Editing a nanobody against ribosomal protein uL29

The target was the large ribosomal subunit protein uL29 from Bacteroidota.

Target sequence: MKNSEIQALSESEIIERIAAEQEKLTKLRFAHAISPIENPNRISETRKLIARLKTFLTAKQLAK

Starting nanobody, numbered sequentially rather than by an antibody scheme: QVQLVESGGGLVQPGGSLRLSCAASGFTFSKYEMNWVRQPPGKGLEWVSGIEPDGSDAVYADSVEGRFTIIRDNDKKMVYLQMTSLKTEDTAVYYCAKDSIKVGGRTVEVLIHEGQGTQVTVSS

The predicted pose of the binder on its target:
């Protein structure tokens, strides 16, 4: 997901996307505990996306 | 009262190195993921790096991966950002940020940055 796409989201859309990505991360971590080889890059990419979404959310909240 | 105090910024030439430090207080440091974010001149806040509470795993923005290293010391309540191969586009105010407490799907987690930041300027 590109930064321009995140920037176009409303605050509420970013909040919903963070929740969805955190649920995905929980499932990926559970699957990794069972079979570690299958998910290492997917966990890292999901963690990066969550951090980027949170950063944009913080920026939107500060601009209010 | 959460307090985060960033230091170690300065003026360097392209290709140079700096090590940023963040002193944390007012919360149980070892329970929280810690992050670096930055604000380039005239631009919005940009995520740089994050590290797990126990230091077991670190993640980096694509633009800094391979050049920056995030390190934490839970005994001293410190986070560091070792920056190498610095580029002019790395010029920004850098902030240390605490992740919020994770509360399932009902509560939004946000990064909290409370410090003044530390200026990094990369210029020839």
């Amino acid at each position: 997901m590109k930064n321009s796409e995140i920037q176009a989201l409303s605050e509420s859309e970013i909040i919903e996307r963070i929740a969805a990505e955190q649920e995905k991360l929980t499932k990926l971590r559970f699957a990794h505990a069972i079979s570690p080889i299958e998910n290492p890059n997917r966990i890292s990419e999901t963690r990066k996306l969550i951090a980027r979404l949170k950063t944009f959310l913080t920026a939107k909240q500060l601009a209010k | 009262q959460v307090q985060l105090v960033e230091s170690g910024g300065g003026l360097v030439q392209p290709g140079g190195s700096l090590r940023l430090s963040c002193a944390a207080s007012g919360f149980t440091f070892s329970k929280y993921e810690m992050n670096w974010v930055r604000q380039p001149p005239g631009k919005g806040l940009e995520w740089v790096s994050g590290i797990e509470p126990d230091g077991s795993d670190a993640v980096y923005a694509d633009s800094v991966e391979g050049r920056f290293t995030i390190i934490r010391d839970n005994d001293k309540k410190m986070v560091y950002l070792q920056m190498t191969s610095l580029k002019t586009e790395d010029t920004a105010v850098y902030y240390c940020a605490k992740d919020s407490i994770k509360v399932g799907g009902r509560t939004v987690e946000v990064l909290i940055h409370e410090g003044q930041g530390t200026q990094v300027t990369v210029s020839s």

All structures and binding outcomes here came from computed predictions, and none was measured.

The first design changed the nanobody's Glu33 to Tyr and Glu52 to Tyr, which weakened predicted binding. Both glutamates, in CDR1 and CDR2 respectively, had formed salt bridges with target Arg47, and Glu52 also paired with target Arg29. With the tyrosines, the nanobody could not be placed reliably, perhaps because neutral rings left those arginines short of negative charge. The starting nanobody remained the parent sequence, the best so far and the basis for the next edits.

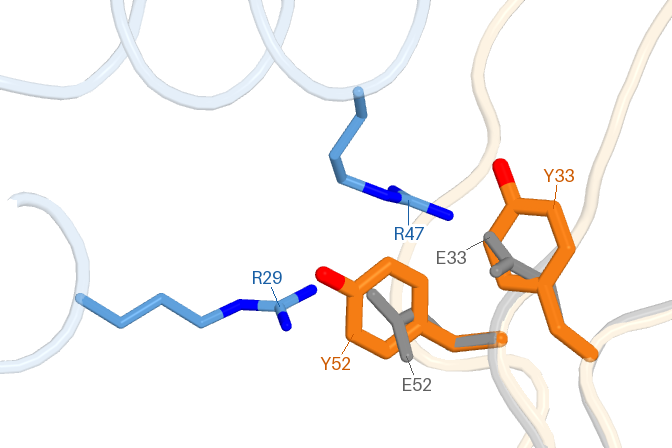
Glu33 to Tyr and Glu52 to Tyr on the parent's pose near target Arg29 and Arg47, with old side chains gray, new ones orange and target residues blue. These views use one predicted model apiece and draw its polar contacts as dashes; the text counts only contacts that most of the models share.

Given Asp99 to Val and Val110 to Leu, both in CDR3, binding was expected to diminish. Asp99 had formed a salt bridge with target Lys54, while Val110 rested against target Leu57. No dependable arrangement emerged for this design, and it was dropped. Losing the charge pair was a plausible cause, though the bulkier leucine could also have contributed.

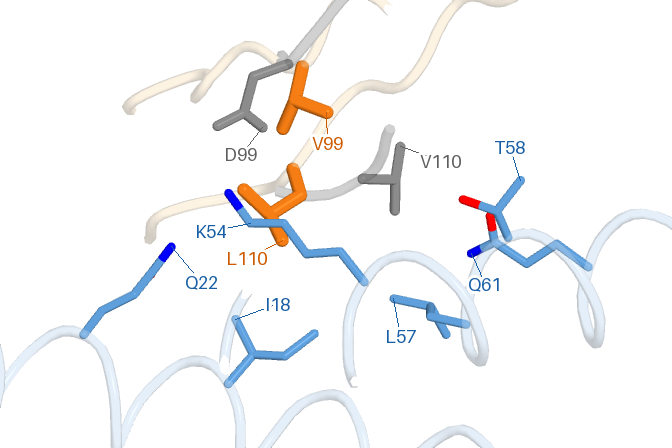
Asp99 to Val and Val110 to Leu on the parent's pose, with target Lys54, Leu57 and Thr58.

The prediction for Glu52 to Tyr with Asp57 to Tyr was reduced affinity. These CDR2 acids had both paired with target Arg47, and without them the binding geometry was uncertain. As in the first design, tyrosines seemed a poor substitute for carboxylates at this basic patch. Neither edit was kept.

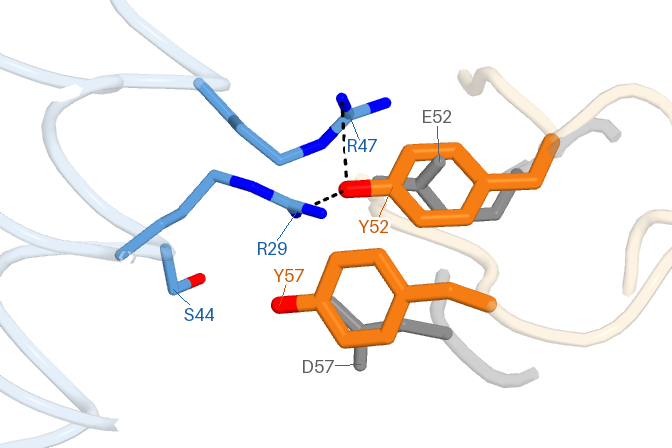
Glu52 to Tyr and Asp57 to Tyr, with target Arg29, Ser44 and Arg47.

With Gly50 to Glu and Glu52 to Trp, modelled affinity probably stayed level with the parent sequence. Trp52 gave up the salt bridges to target Arg29 and Arg47 but lay against both side chains. Meanwhile Glu50 paired with Arg47 from a position that had made no lasting contact. The new acid may have made up for the lost one, but the parent sequence stood.

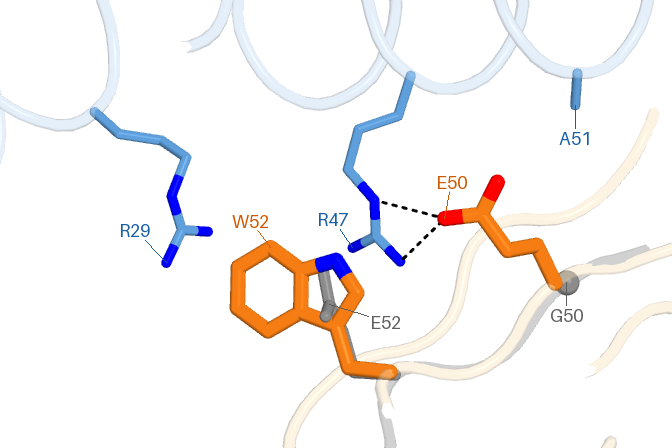
Gly50 to Glu and Glu52 to Trp, with target Arg29, Arg47 and Ala51.

As far as predicted binding went, Lys102 to Tyr with Glu109 to Gly was beneficial. Contacts did little to explain why. Position 102 in CDR3 had no consistent partner before or after, and position 109 only grazed the target around Lys54 and Leu57 in either form. Glycine may have let the loop settle differently, since neighbouring Val110 now lay against target Lys54 and made a backbone hydrogen bond to Thr58. Neither edit was tested alone, and both entered the parent sequence.

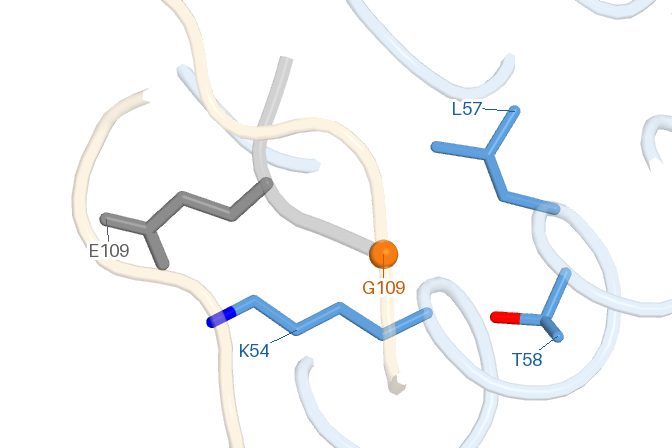
Glu109 to Gly, with the earlier nanobody overlaid on the new pose beside target Lys54, Leu57 and Thr58.

Checked in silico, Val110 to Asn with His113 to Tyr looked like a downgrade. Asn110 traded the valine's contacts for packing on target Leu57 and a hydrogen bond to Gln61. Tyr113 kept the histidine's contact with target Leu62 and added Thr58, while nanobody Asp57 stopped packing against target Arg47. The new contacts apparently did not repay what was lost, and the edits were discarded.

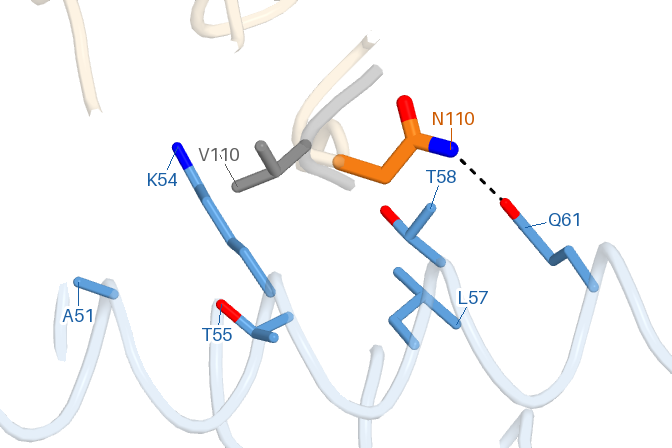
Val110 to Asn, with target Lys54, Leu57, Thr58 and Gln61.

Changing Val59 to Ser and Thr107 to Trp had essentially no effect on predicted binding. On the strand after CDR2, the small serine only brushed target Arg47 and Lys48, where valine had sat against Arg47. In CDR3, Trp107 exchanged the threonine's packing on target Lys54 for glancing contact with Ile15 and Ile18. Nanobody Asp57 also lost its packing on Arg47. The looser contacts did not explain the level result, and the parent sequence was retained.

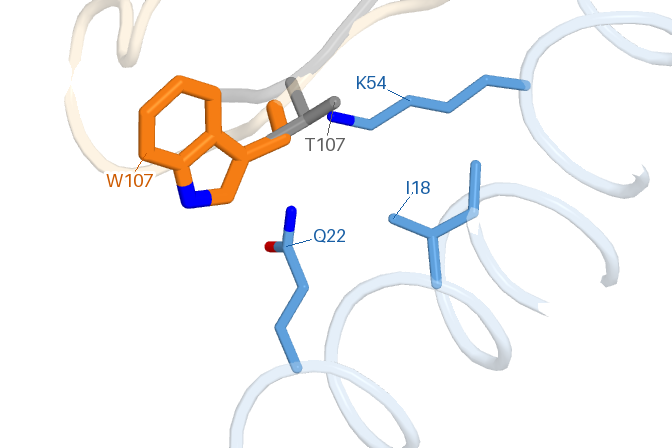
Thr107 to Trp, with target Ile18, Gln22 and Lys54.

Given Arg106 to Gly and Val110 to Ile, expected binding was about unaltered. Position 106 had no regular target partner either way, and Ile110 settled on target Leu57 in place of Lys54 and Thr58. Elsewhere, nanobody Leu45 shifted from target Ala59 to Thr55, nanobody Leu111 also reached Thr55, and nanobody Val108 met target Ile18. This looked like packing redistributed without net gain, and neither edit was carried forward.

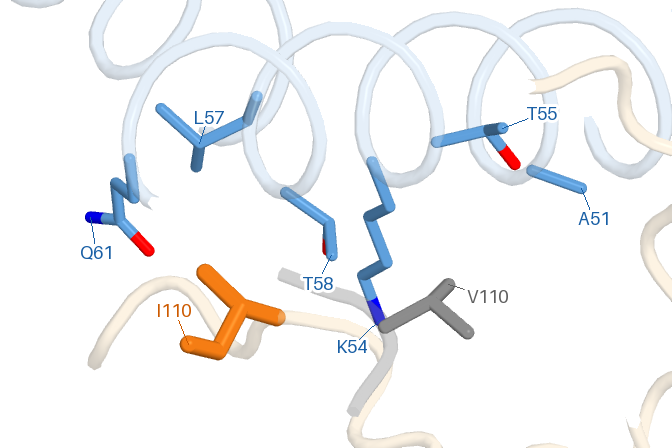
Val110 to Ile, with target Lys54, Thr55, Leu57 and Thr58.

The computed verdict on Thr107 to His was neutral for affinity. Histidine left target Lys54 and only skimmed Gln22, but nanobody Val108 and Leu111 gained packing on target Ile18 and Thr55, respectively. Those gains along CDR3 may have offset the loss. The parent sequence kept its threonine.

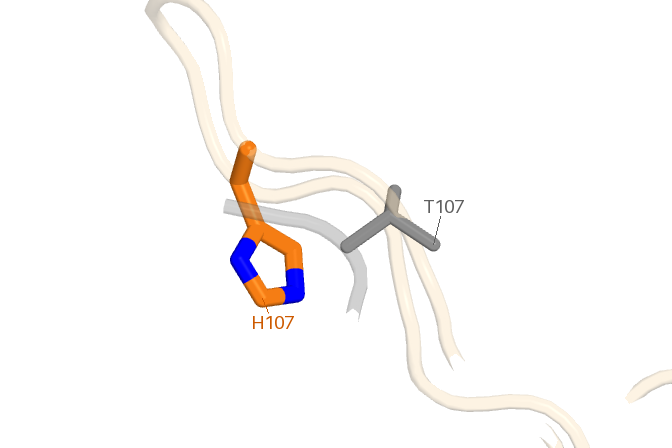
Thr107 to His, with the earlier nanobody overlaid on the new pose.

With Thr107 to Tyr and Val110 to Ile, predicted affinity rose above that of the parent sequence. Tyr107 kept the contact with target Lys54 and extended to Ile18 and Leu57, spanning two helical stretches. Ile110 preserved the valine's contact with Lys54 and its backbone hydrogen bond to Thr58, and added packing on target Thr55 and Thr58. Covering more nonpolar surface plausibly outweighed the loss of nanobody Asp57's packing on target Arg47. The credit belonged to the pair, and both joined the parent sequence.

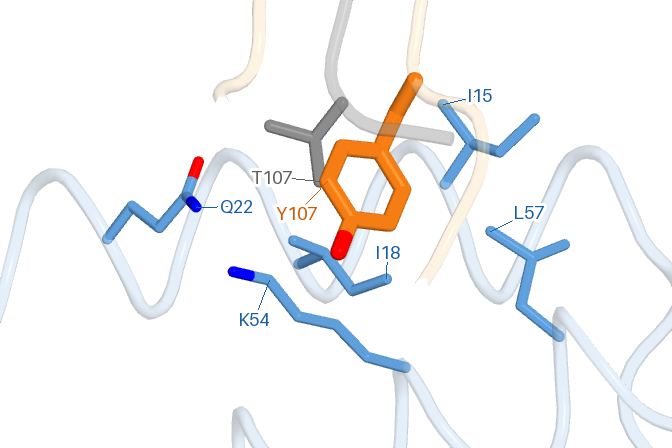
Thr107 to Tyr, with target Ile15, Ile18, Gln22, Lys54 and Leu57.

For modelled binding, Glu33 to Trp with Val59 to Glu was neutral. Trp33 lay against target Arg47 where the glutamate had made a salt bridge. Glu59 supplied a new bridge to that arginine and a hydrogen bond to target Ser44, while keeping the valine's packing. Nanobody Val37 and Ile112 gained contact with target Thr55 and Thr58, but nanobody Glu52 lost its bridge to Arg29 and its packing on Arg47. Again, relocating an acid around Arg47 seemed tolerable, though the edits were not adopted.

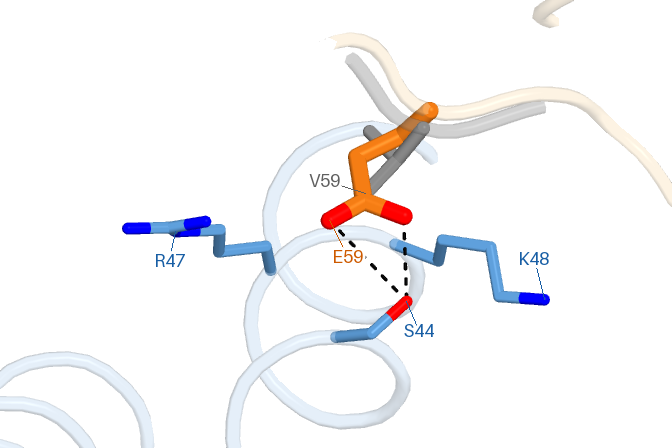
Val59 to Glu, with target Ser44, Arg47 and Lys48.

Checked computationally on its own, Arg106 to Gly looked like a step down. Neither residue held a steady contact with the target, so the effect was probably indirect. Nanobody Tyr107 lost target Ile18, which met Val108 instead. Glycine may have shifted the loop at the tyrosine's expense, which would fit its being tolerated in the earlier paired design that lacked Tyr107. Arg106 stayed.

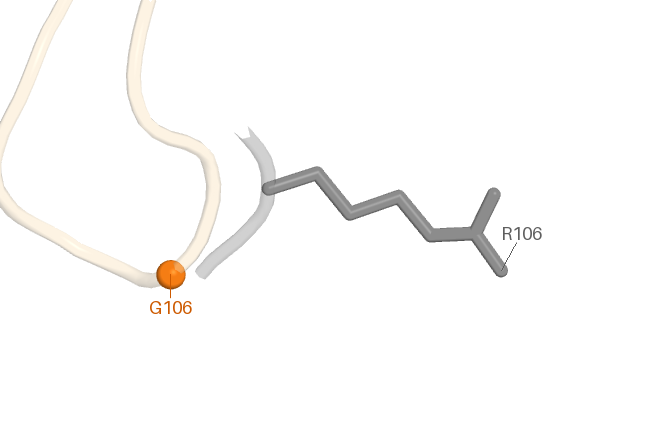
Arg106 to Gly, with the earlier nanobody overlaid on the new pose.

Changing Asn35 to Ile and Asp57 to Glu greatly weakened predicted binding. Just after CDR1, Ile35 lost the asparagine's faint contact with target Ala51, while the longer Glu57 kept the salt bridge to target Arg47 and added Arg29. Elsewhere, nanobody Asp62 came close to the like-charged target Glu45, and nanobody Val59 lost target Ser44. Repulsion may have contributed, but the contacts did not fully explain so large a drop. The design was set aside.

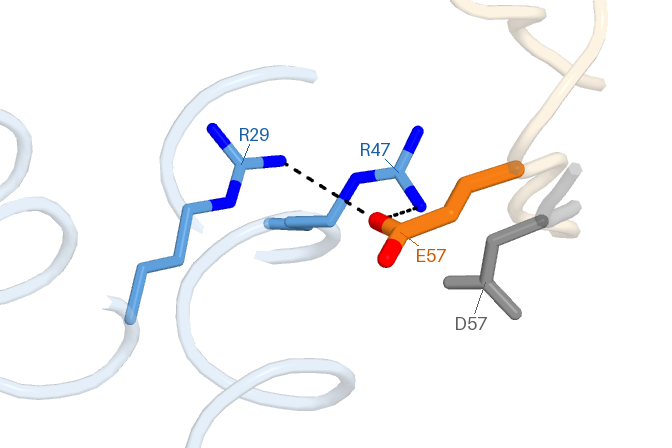
Asp57 to Glu, with target Arg29 and Arg47.

Given Ser56 to Val, binding was expected to stay much the same. This CDR2 position did not consistently engage the target with either side chain, which probably left the added nonpolar surface little to do. Neighbouring Asp57 gained a backbone hydrogen bond to target Arg47, and nanobody Val59 slipped off target Ser44. The parent sequence was unchanged.

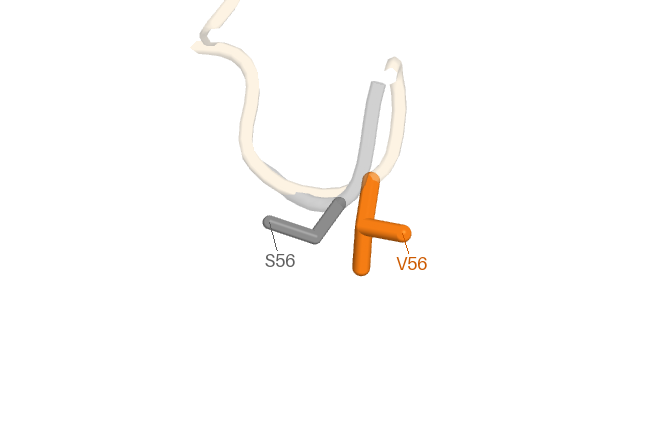
Ser56 to Val on the nanobody.

The prediction for Val59 to Lys with Ile110 to Val was sharply reduced affinity, so neither was kept. Val59 had nestled against target Ser44, Arg47 and Lys48, and Ile110 against Lys54, Thr55 and Thr58, but this design yielded no trustworthy complex. Valine had served at 110 before, so a lysine facing the target's positive charges was the likelier problem, although the edits were not separated.

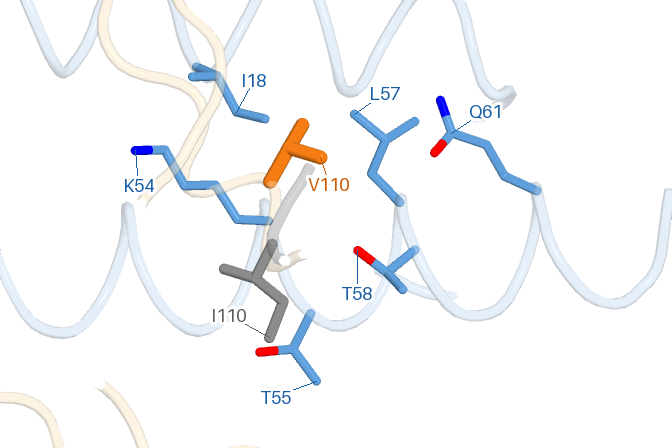
Ile110 to Val on the parent's pose, with target Lys54, Thr55, Leu57 and Thr58.

With Tyr107 to Asp and Ile110 to Thr, computed affinity sank far below that of the parent sequence. Asp107 kept none of the tyrosine's packing on target Ile18, Lys54 and Leu57. Thr110 only skirted target Lys54 and Thr58, and the backbone hydrogen bond disappeared. Smaller, more polar side chains apparently could not cover this surface, and both edits were rejected.

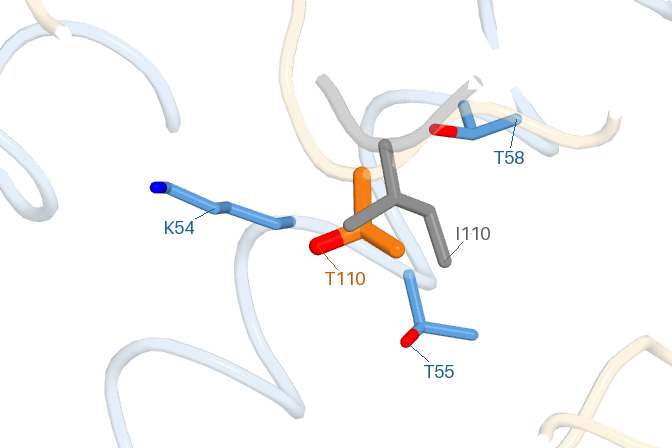
Ile110 to Thr, with target Lys54, Thr55 and Thr58.

As far as predicted binding went, Glu33 to Tyr with Asp99 to Tyr was strongly detrimental. The edits removed the acids paired with target Arg47 and Lys54, respectively, and no convincing placement was found. Unlike the tolerated design containing Trp33, this one offered no replacement acid and also took away the partner of Lys54, either of which might explain the difference. The parent sequence kept both acids.

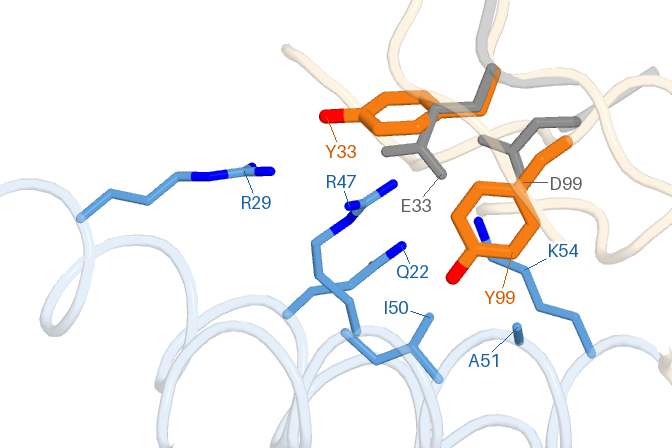
Glu33 to Tyr and Asp99 to Tyr on the parent's pose, with target Arg29, Arg47, Ala51 and Lys54.

In silico, Gly109 to Trp with Ile110 to His looked like a downgrade. Where glycine had made only light contact, Trp109 pressed against target Lys54, Thr55 and Thr58, the surface Ile110 had occupied. His110 merely grazed target Thr58 and Gln61 and lacked the backbone hydrogen bond. Covering the same patch from the adjacent position seemed an inadequate substitute, and the edits were dropped.

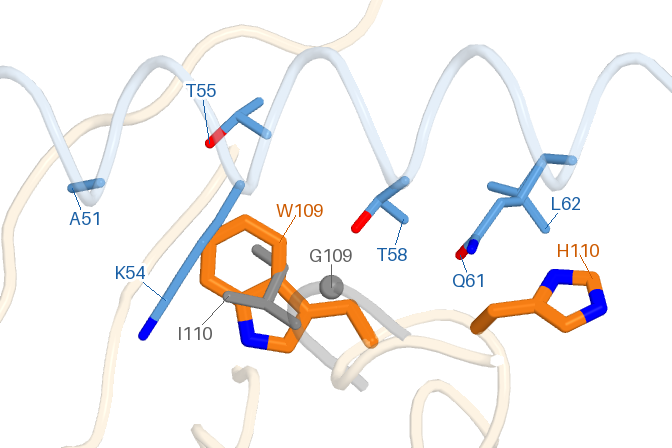
Gly109 to Trp and Ile110 to His, with the earlier nanobody overlaid on the new pose near target Lys54, Thr55, Thr58 and Gln61.

Changing Val59 to Ile improved predicted binding, and the edit was kept. Isoleucine stayed against target Arg47 and Lys48, though it no longer packed on Ser44. With no new partner, the contacts alone did not account for the gain. Its extra carbon may have fitted more snugly against the nonpolar stems of those long basic side chains.

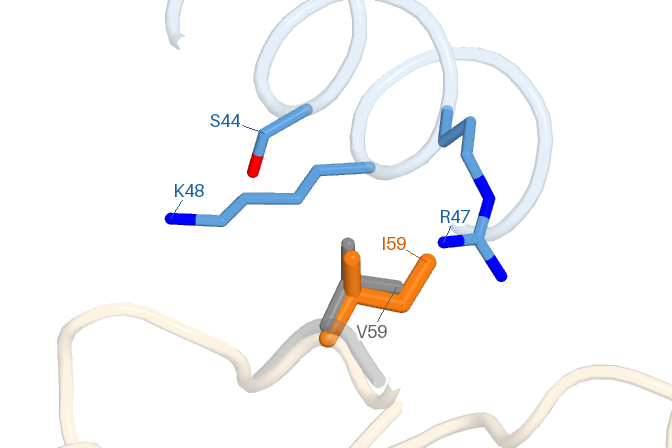
Val59 to Ile, with target Ser44, Arg47 and Lys48.

That design was the best overall, carrying Val59 to Ile, Lys102 to Tyr, Thr107 to Tyr, Glu109 to Gly and Val110 to Ile. Its predicted binding was far better than the starting nanobody's, and its interface was modelled with moderate confidence.

Final sequence: QVQLVESGGGLVQPGGSLRLSCAASGFTFSKYEMNWVRQPPGKGLEWVSGIEPDGSDAIYADSVEGRFTIIRDNDKKMVYLQMTSLKTEDTAVYYCAKDSIYVGGRYVGILIHEGQGTQVTVSS

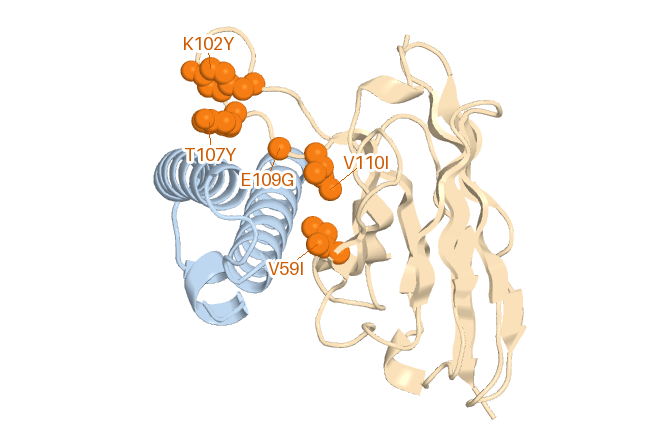
The final complex, with the target pale blue, the nanobody pale orange and side chains that differ from the start as orange spheres.

Against this target, the predictions favored a binder that met basic helical surfaces with acids. Nanobody Glu33, Glu52 and Asp57 surrounded target Arg47, with Glu52 also reaching Arg29. Nanobody Asp62 and Glu65 paired with target Lys48, and Asp99 with target Lys54. Aromatic replacements around Arg47 were tolerated only in designs that also supplied a new acid for it.

The predictions also favored nonpolar packing among those charges: isoleucine at 59 against target Arg47 and Lys48, tyrosine at 107, which ended up on target Ile18, Ala19 and Gln22, and isoleucine at 110 against target Lys54 and Thr55, with a backbone hydrogen bond to Thr58. The nanobody's unedited framework residues Val37, Leu45 and Trp47 also covered Thr55, with Trp47 extending to target Lys48, Ala51 and Arg52. Tyr102, Arg106 and Gly109 belonged to the preferred CDR3 despite little direct contact. Judging mostly from paired edits, the things to avoid were removing interface acids without replacement, a positive charge at 59, aspartate at 107, polar residues at 110, Ile35 together with Glu57, and glycine at 106 next to Tyr107.